Substitutions in a minibinder against a secreted Streptomyces protein

The target was a secreted protein or lipoprotein from Streptomyces, possibly a single domain of it.

Target sequence: MDPTERAKTDAIGVYNAYWQQMQLAYAKASTDGTDIRKYAVSPVLNGVEDEMKNLRSAHRIVVGQVGVGNPTVTSIALNQKVPSASISSCLDIGHWDMVDQATKKKVALPPERRTKYVTLATVERWPDGWKVIKDDPQDRPC

Starting binder sequence: MKSFEELKKIFEEVLKEMGKSNYSEEKLKKFVEFYKKNGPDVDPEKYAKIFNSPFFIALSKKDR

Here is the predicted structure of the unmutated complex.
């Protein structure tokens, strides 16, 4: 496998791991005890922390599974001071349900929400591995 | 409970703070009605932030 293809594989692996940590964080409305900081840095990490605060104050958690569909590196720039890549995926949150934290009862979700959509992530290669720095939902179904 | 117009104003202000302006009046009205029915135990500012995060894209686009 040539170095560019290896880099793409590693970047996708980190993006998948980031979403595994996102699922764990949402399930307890906290990043405490997760490995999300291994796979994400600010600004995306600040956004996740803010979302956890809002969920905690509303006494909500989000449980279930998120589908990260066909993650694909759409661009990669290895010949720069901080190597970077863009990853396109079809995110499916249709099996990700919000529940009351204490009772575990499902809360009704807005019917206008889109449950399956394109997202564009930006990742950077840091000395200790690739990091998700941005994950940007698109106004585009998949 | 706050009035429909008060809630609508609160939601519009939160969406503006989040940089989200690409939504229809119809979707905003439905979102306010949904909040009143299903979420009034949650502070409306927090509710709007939760349901316009990456977990939700309820008001992230206008109809064509």
């Amino acid at each position: 496998m040539d170095p560019t293809e290896r880099a793409k594989t590693d970047a996708i692996g980190v993006y998948n791991a980031y979403w595994q940590q996102m699922q764990l964080a949402y399930a307890k409305a906290s990043t405490d005890g997760t490995d999300i900081r291994k796979y994400a840095v600010s600004p995306v990490l600040n956004g996740v922390e803010d979302e956890m605060k809002n969920l905690r104050s509303a006494h909500r958690i989000v449980v279930g599974q998120v589908g990260v569909g066909n993650p694909t590196v759409t661009s990669i720039a290895l010949n720069q001071k901080v190597p970077s890549a863009s990853i396109s995926s079809c995110l499916d949150i249709g099996h990700w349900d919000m529940v009351d934290q204490a009772t575990k009862k499902k809360v009704a979700l807005p019917p206008e929400r889109r449950t399956k959509y394109v997202t564009l992530a930006t990742v950077e290669r840091w000395p200790d591995g690739w990091k998700v720095i941005k994950d940007d939902p698109q106004d585009r179904p998949c | 409970m706050k009035s429909f117009e008060e809630l609508k104003k609160i939601f519009e202000e939160v969406l503006k703070e989040m940089g989200k302006s690409n939504y229809s009046e119809e979707k905003l009205k439905k979102f306010v009605e949904f909040y009143k029915k299903n979420g009034p135990d949650v502070d409306p500012e927090k509710y709007a932030k939760i349901f316009n995060s990456p977990f939700f894209i309820a008001l992230s686009k206008k109809d064509r």

All structures and outcomes here were computed, so each verdict is a prediction rather than a measurement.

1. Changing the binder's F to L at position 34, N to A at 38 and F to Y at 56 was predicted to destabilize the complex. In the starting binder, F34 in helix 2 lay against the target's A108–P111 loop, N38 touched target A108, and loop residue F56 met target M98 and R113. The variant could not be placed reliably, and no single substitution could be blamed.

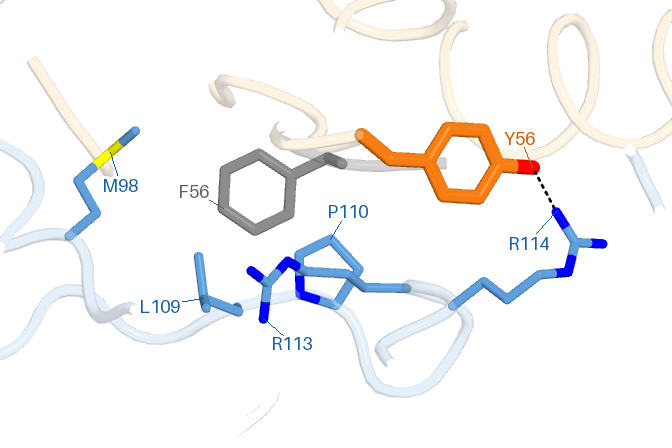
F to Y at 56 near target M98, L109, P110, R113 and R114, with the old side chain gray, the new one orange and target residues blue. Throughout, dashed lines are the polar contacts of just the one model drawn; the description keeps to bonds found in a majority of the models.

2. With F to Y at position 34 alone, the binder was predicted to bind worse. Its placement again became uncertain. Tyrosine adds only a hydroxyl, which suggested that the nonpolar patch of target A108, L109, P110 and P111 tolerated little extra bulk or polarity.

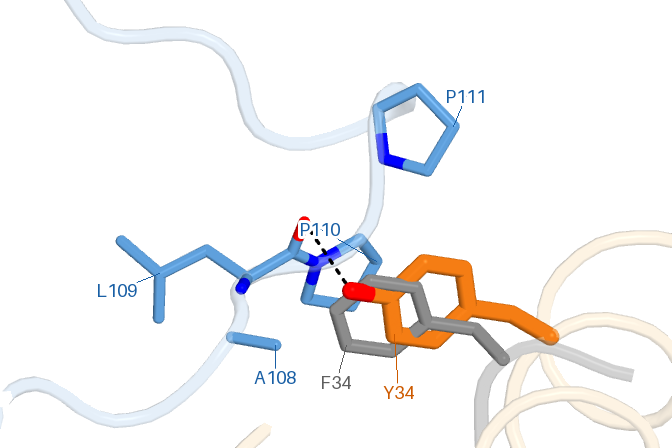
F to Y at 34, beside target A108, L109, P110 and P111.

3. Three loop substitutions, P to D at position 54, A to V at 58 and K to E at 61, were together predicted to stabilize the complex. D54 kept proline's contact with target P137. Where alanine had only grazed target P110 and E112, V58 rested against both and reached R113. Binder I57 gained a backbone hydrogen bond to target R114, and binder F56 reached target I93. Closer loop packing plausibly outweighed placing E61 near the like-charged target D139. This design became the parent.

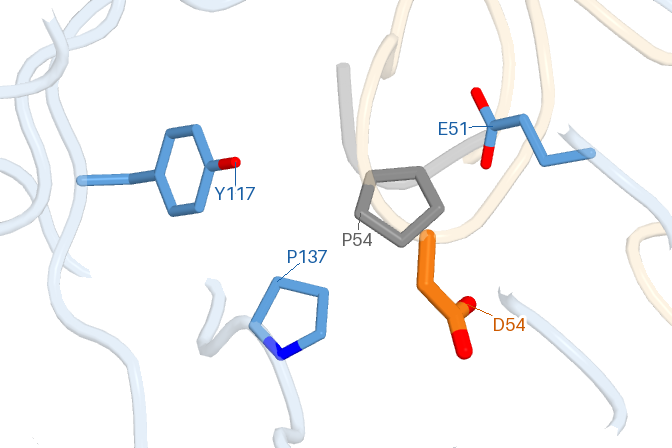
P to D at 54, with target E51, Y117 and P137.

4. The next design, K replacing N at position 22, was predicted to bind much better. Neither side chain at this loop position touched the target consistently. Elsewhere, binder K30 formed a salt bridge with target E112, and binder K46 hydrogen-bonded to the backbone of target S57, while binder F31 and I50 lost some packing. The effect was presumably indirect, and local contacts did not explain it. K22 was carried forward.

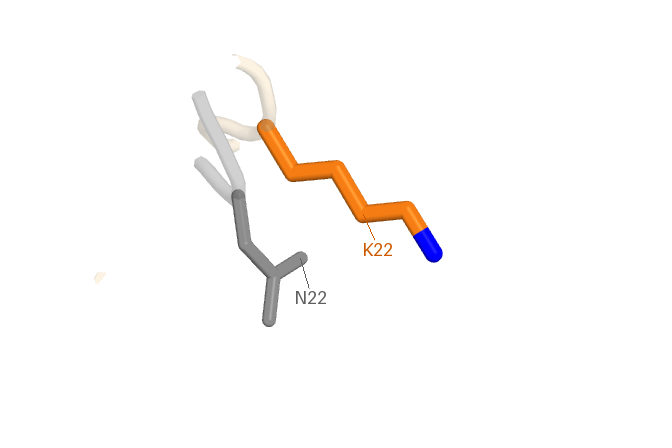
N to K at 22, with the old binder laid onto the new pose and no target residue close enough to draw.

5. Substituting F to E at position 34 was predicted to destabilize the complex severely. The ring had covered target A108 through P111, and with glutamate no dependable binding mode emerged. A carboxylate probably paid a steep price for shedding water against that nonpolar surface.

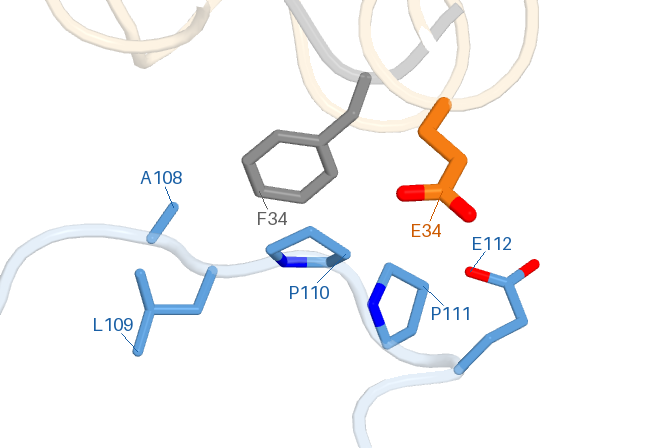
F to E at 34, next to target A108 through E112.

6. Trimming I to A at position 57 was predicted to make binding much worse. In the parent, this loop isoleucine leaned on target P110, and the alanine variant had no well-defined position on the target. A methyl group was probably too small to preserve that packing.

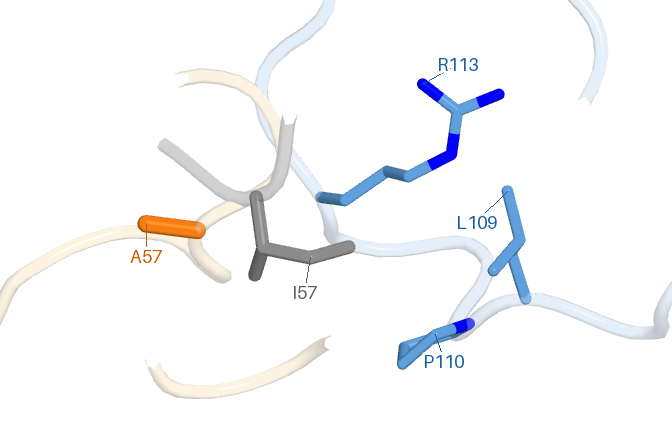
I to A at 57, with target L109, P110 and R113.

7. The pairing of E to K at position 26 with F to Y at 51 was predicted to bind better. Position 26, in helix 2, made no lasting target contact either way. In helix 3, Y51 kept phenylalanine's packing on target P110 and added a hydrogen bond to target E112, although binder K30 lost its salt bridge to that glutamate. Tyrosine seemed suited to a spot where nonpolar surface bordered an acidic group, but the two effects were not separated. Both substitutions entered the parent.

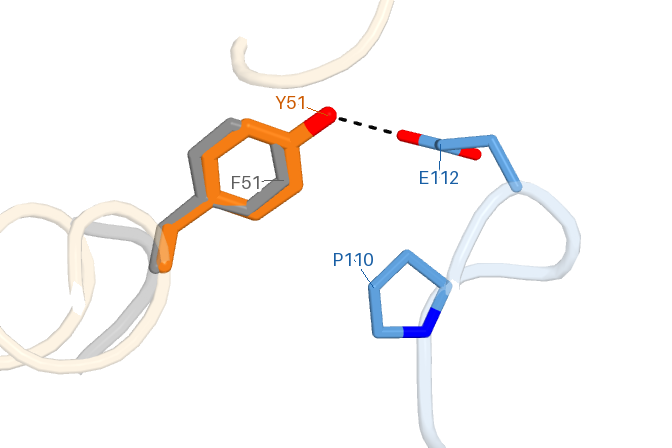
F to Y at 51, beside target P110 and E112.

8. Combining K to L at position 49, Y to F at 51 and L to M at 59 was predicted to destabilize the complex substantially. Residue 49 traded target N54 for S57, and M59 added target P110 to leucine's contact with E112. F51 stayed on P110 but could not hydrogen-bond to E112, and binder K46 lost its hold on target S57. The missing polar links may have outweighed the new contacts.

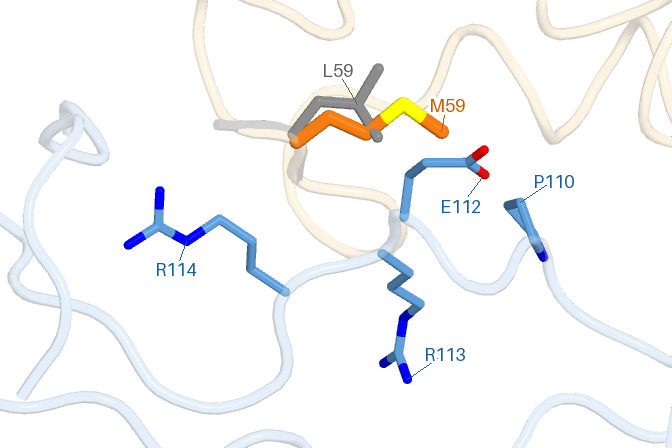
L to M at 59, among target P110, E112, R113 and R114.

9. A design carrying F to V at position 55 was predicted to bind far worse. The parent's loop phenylalanine nestled against target M22, V44, V48 and E51, with a backbone hydrogen bond to E51. Valine instead touched target Y26, E51 and W96, and that bond disappeared. The short, branched side chain apparently could not fill the largely hydrophobic site between the target's helices.

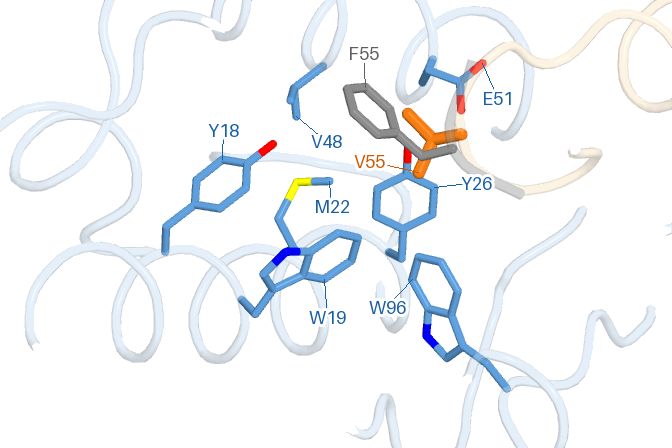
F to V at 55, with target Y18, W19, M22, Y26, V48, E51 and W96.

10. When F to V at position 55 came with V to A at 58 and E to D at 61, the complex was predicted to be much less stable. V55 left phenylalanine's site and made a backbone hydrogen bond to target Y117. In the parent, V58 now lay on target Y117 and P137 and bonded backbone to backbone with R114; alanine kept only the Y117 contact. D61 met target D139 as glutamate had. Since V55 was damaging alone, the others' shares remained unclear.

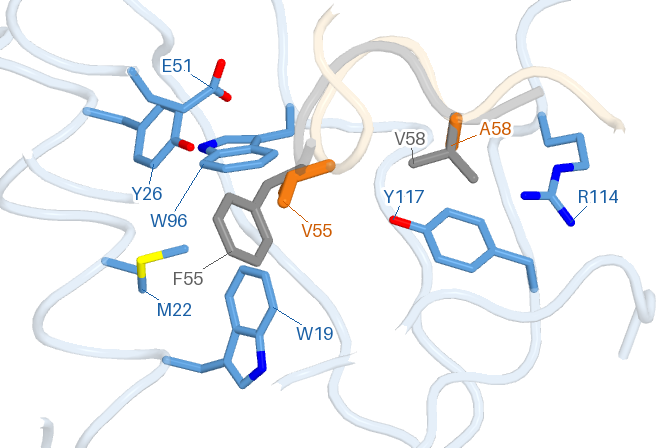
F to V at 55 and V to A at 58, with target W19, M22, Y26, E51, W96, R114 and Y117.

11. Much worse binding was predicted for F to H at position 34, S to H at 60 and E to D at 61. The parent's F34 covered target A108, L109 and P110, S60 skimmed target R114 and D139, and E61 made a backbone hydrogen bond to D139. No reliable arrangement was found for the variant. A polar ring at 34 was a plausible culprit, though it was not tested alone.

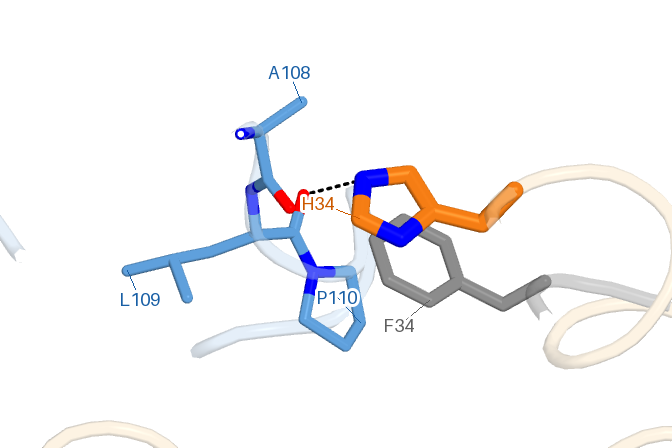
F to H at 34, against target A108, L109 and P110.

12. Together, K to E at position 30 and D to N at 54 were predicted to destabilize the complex strongly. K30 had rested on target E112, while D54 made a backbone hydrogen bond to target E51 despite their like charges. The variant's placement was uncertain. Asparagine should have eased one repulsion, but E30 could have created another with E112.

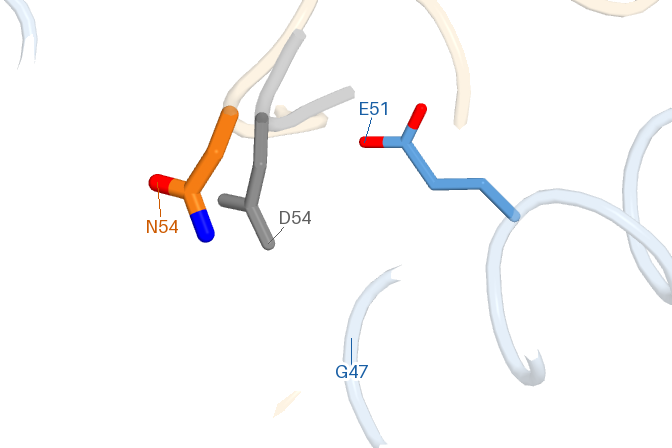
D to N at 54 near target G47 and E51, with the variant laid onto the earlier design's pose.

13. Exchanging F to Q at position 55 gave a design predicted to bind much worse. It had no clear docking position. Glutamine has more reach than valine, but its polar amide was probably a poor replacement for a ring against target M22, V44 and V48.

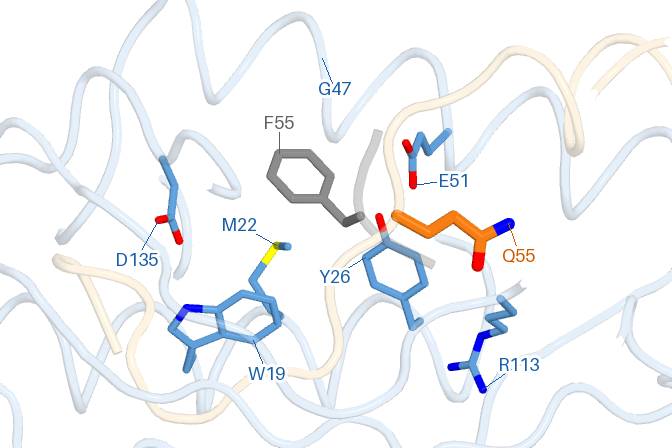
F to Q at 55 with target W19, M22, Y26, G47, E51, R113 and D135, the variant laid onto the earlier design's pose.

14. The substitutions F to I at position 34, I to Q at 57 and S to E at 60 were predicted to destabilize the complex greatly. F34 and I57 had both pressed on target P110, with I57 also touching R113, whereas S60 was peripheral. Altering both hydrophobic contacts at once may explain why the binder could no longer be placed with confidence.

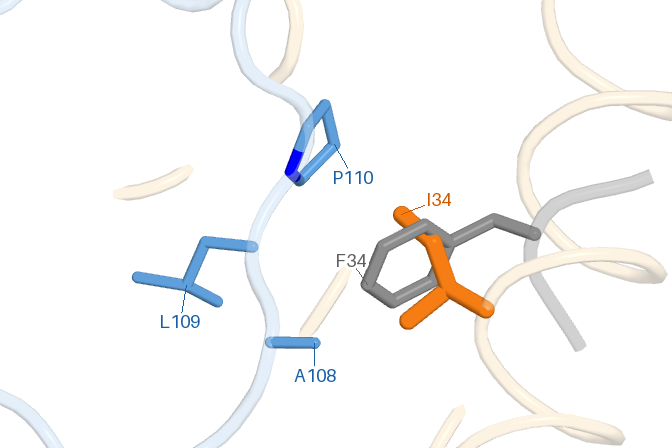
F to I at 34, beside target A108, L109 and P110.

15. With Y to K at position 51, S to R at 60 and E to H at 61, the binder was predicted to bind far worse. No trustworthy complex was obtained. Positive charge might have complemented target E112 and D139, but the design gave up the tyrosine ring on target P110 and put arginine where serine had brushed target R114. Either could have contributed.

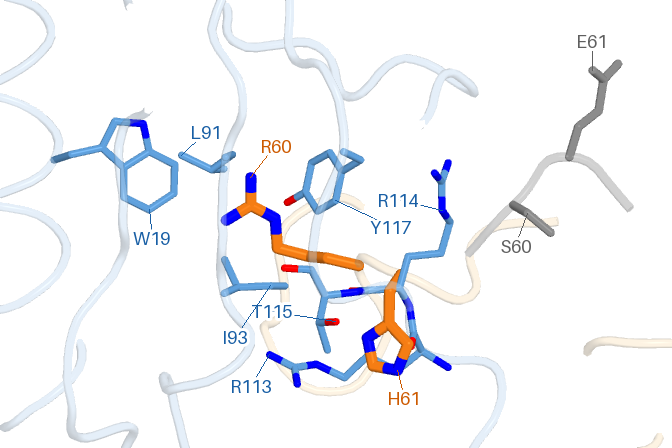
S to R at 60 and E to H at 61 with target W19, L91, I93, R113, R114, T115 and Y117, the variant laid onto the earlier design's pose.

16. A large destabilization was predicted for F to L at position 34 plus E to L at 61. L34 retained target P110 but lost A108 and L109. L61 still touched target D139, without the charge conflict but also without the backbone hydrogen bond. Binder Y51 lost its bond to target E112 as well. Leucine seemed too small to cover the patch at 34, although position 61 may have shared the cost.

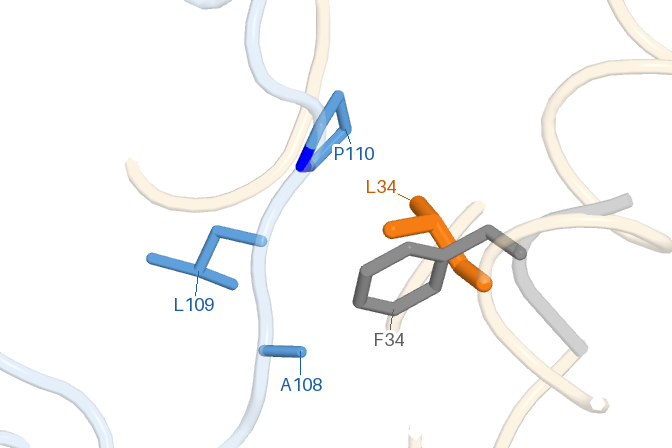
F to L at 34, with target A108, L109 and P110.

17. Changing P to E at position 40 and V to A at 58 was predicted to make binding much worse. Loop position 40 had no stable target contact before or after. A58 touched target R113 in place of Y117 and P137, and lost the backbone bond to R114. The binder shifted, and its Y51 and D54 lost their hydrogen bonds to target E112 and E51. Weaker anchoring at 58 or loss of proline's rigidity could have been responsible.

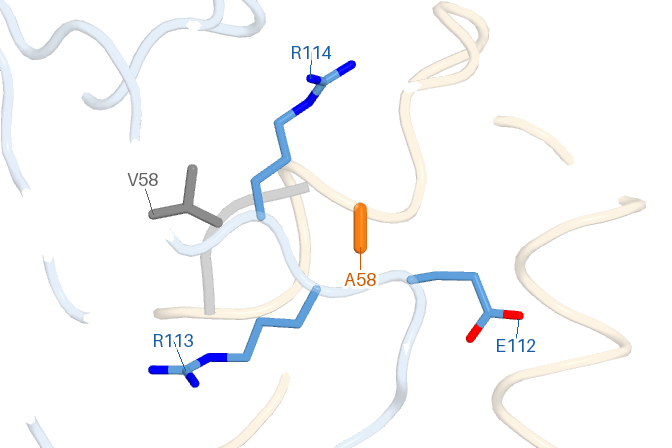
V to A at 58 near target E112, R113 and R114, with the old binder laid onto the new pose.

Design 7 was the best overall, predicted to bind far better than the starting binder and with a confidently modelled interface. It carried K22, K26, Y51, D54, V58 and E61.

Final binder sequence: MKSFEELKKIFEEVLKEMGKSKYSEKKLKKFVEFYKKNGPDVDPEKYAKIYNSDFFIVLSEKDR

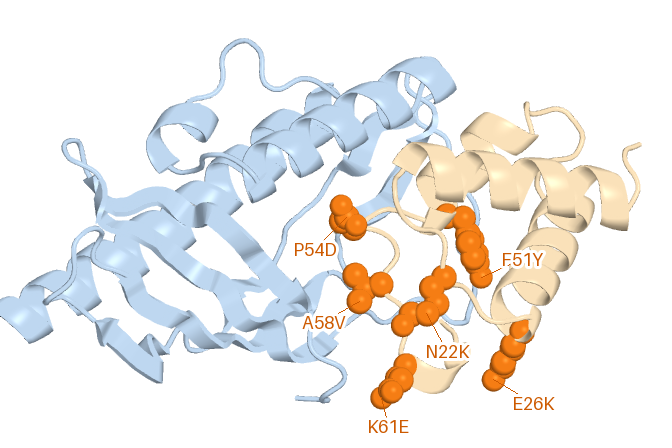
The final complex, with the target pale blue, the binder pale orange and side chains that differ from the start as orange spheres.

The predictions favored a binder with phenylalanine at 34 over target A108–P110, phenylalanine at 55 against target M22, V44 and V48, and a substantial hydrophobic side chain at 57 on target P110. These had the clearest support from single substitutions. Lysine at 22 was also strongly favored, despite lying away from the interface.

On less direct evidence, the predictions favored tyrosine at 51 to bridge target P110 and E112, and valine at 58 on target Y117 and P137, its backbone bonded to R114. The best design also kept binder F56 among target V62, W96, M98 and L109, binder K30 beside target E112, and binder K46 on target S57. Its acidic D54 and E61 made backbone hydrogen bonds despite neighboring like charges, but neither was tested alone. The changes to avoid were smaller or more polar side chains at 34, 55 and 57, including even an added hydroxyl at 34.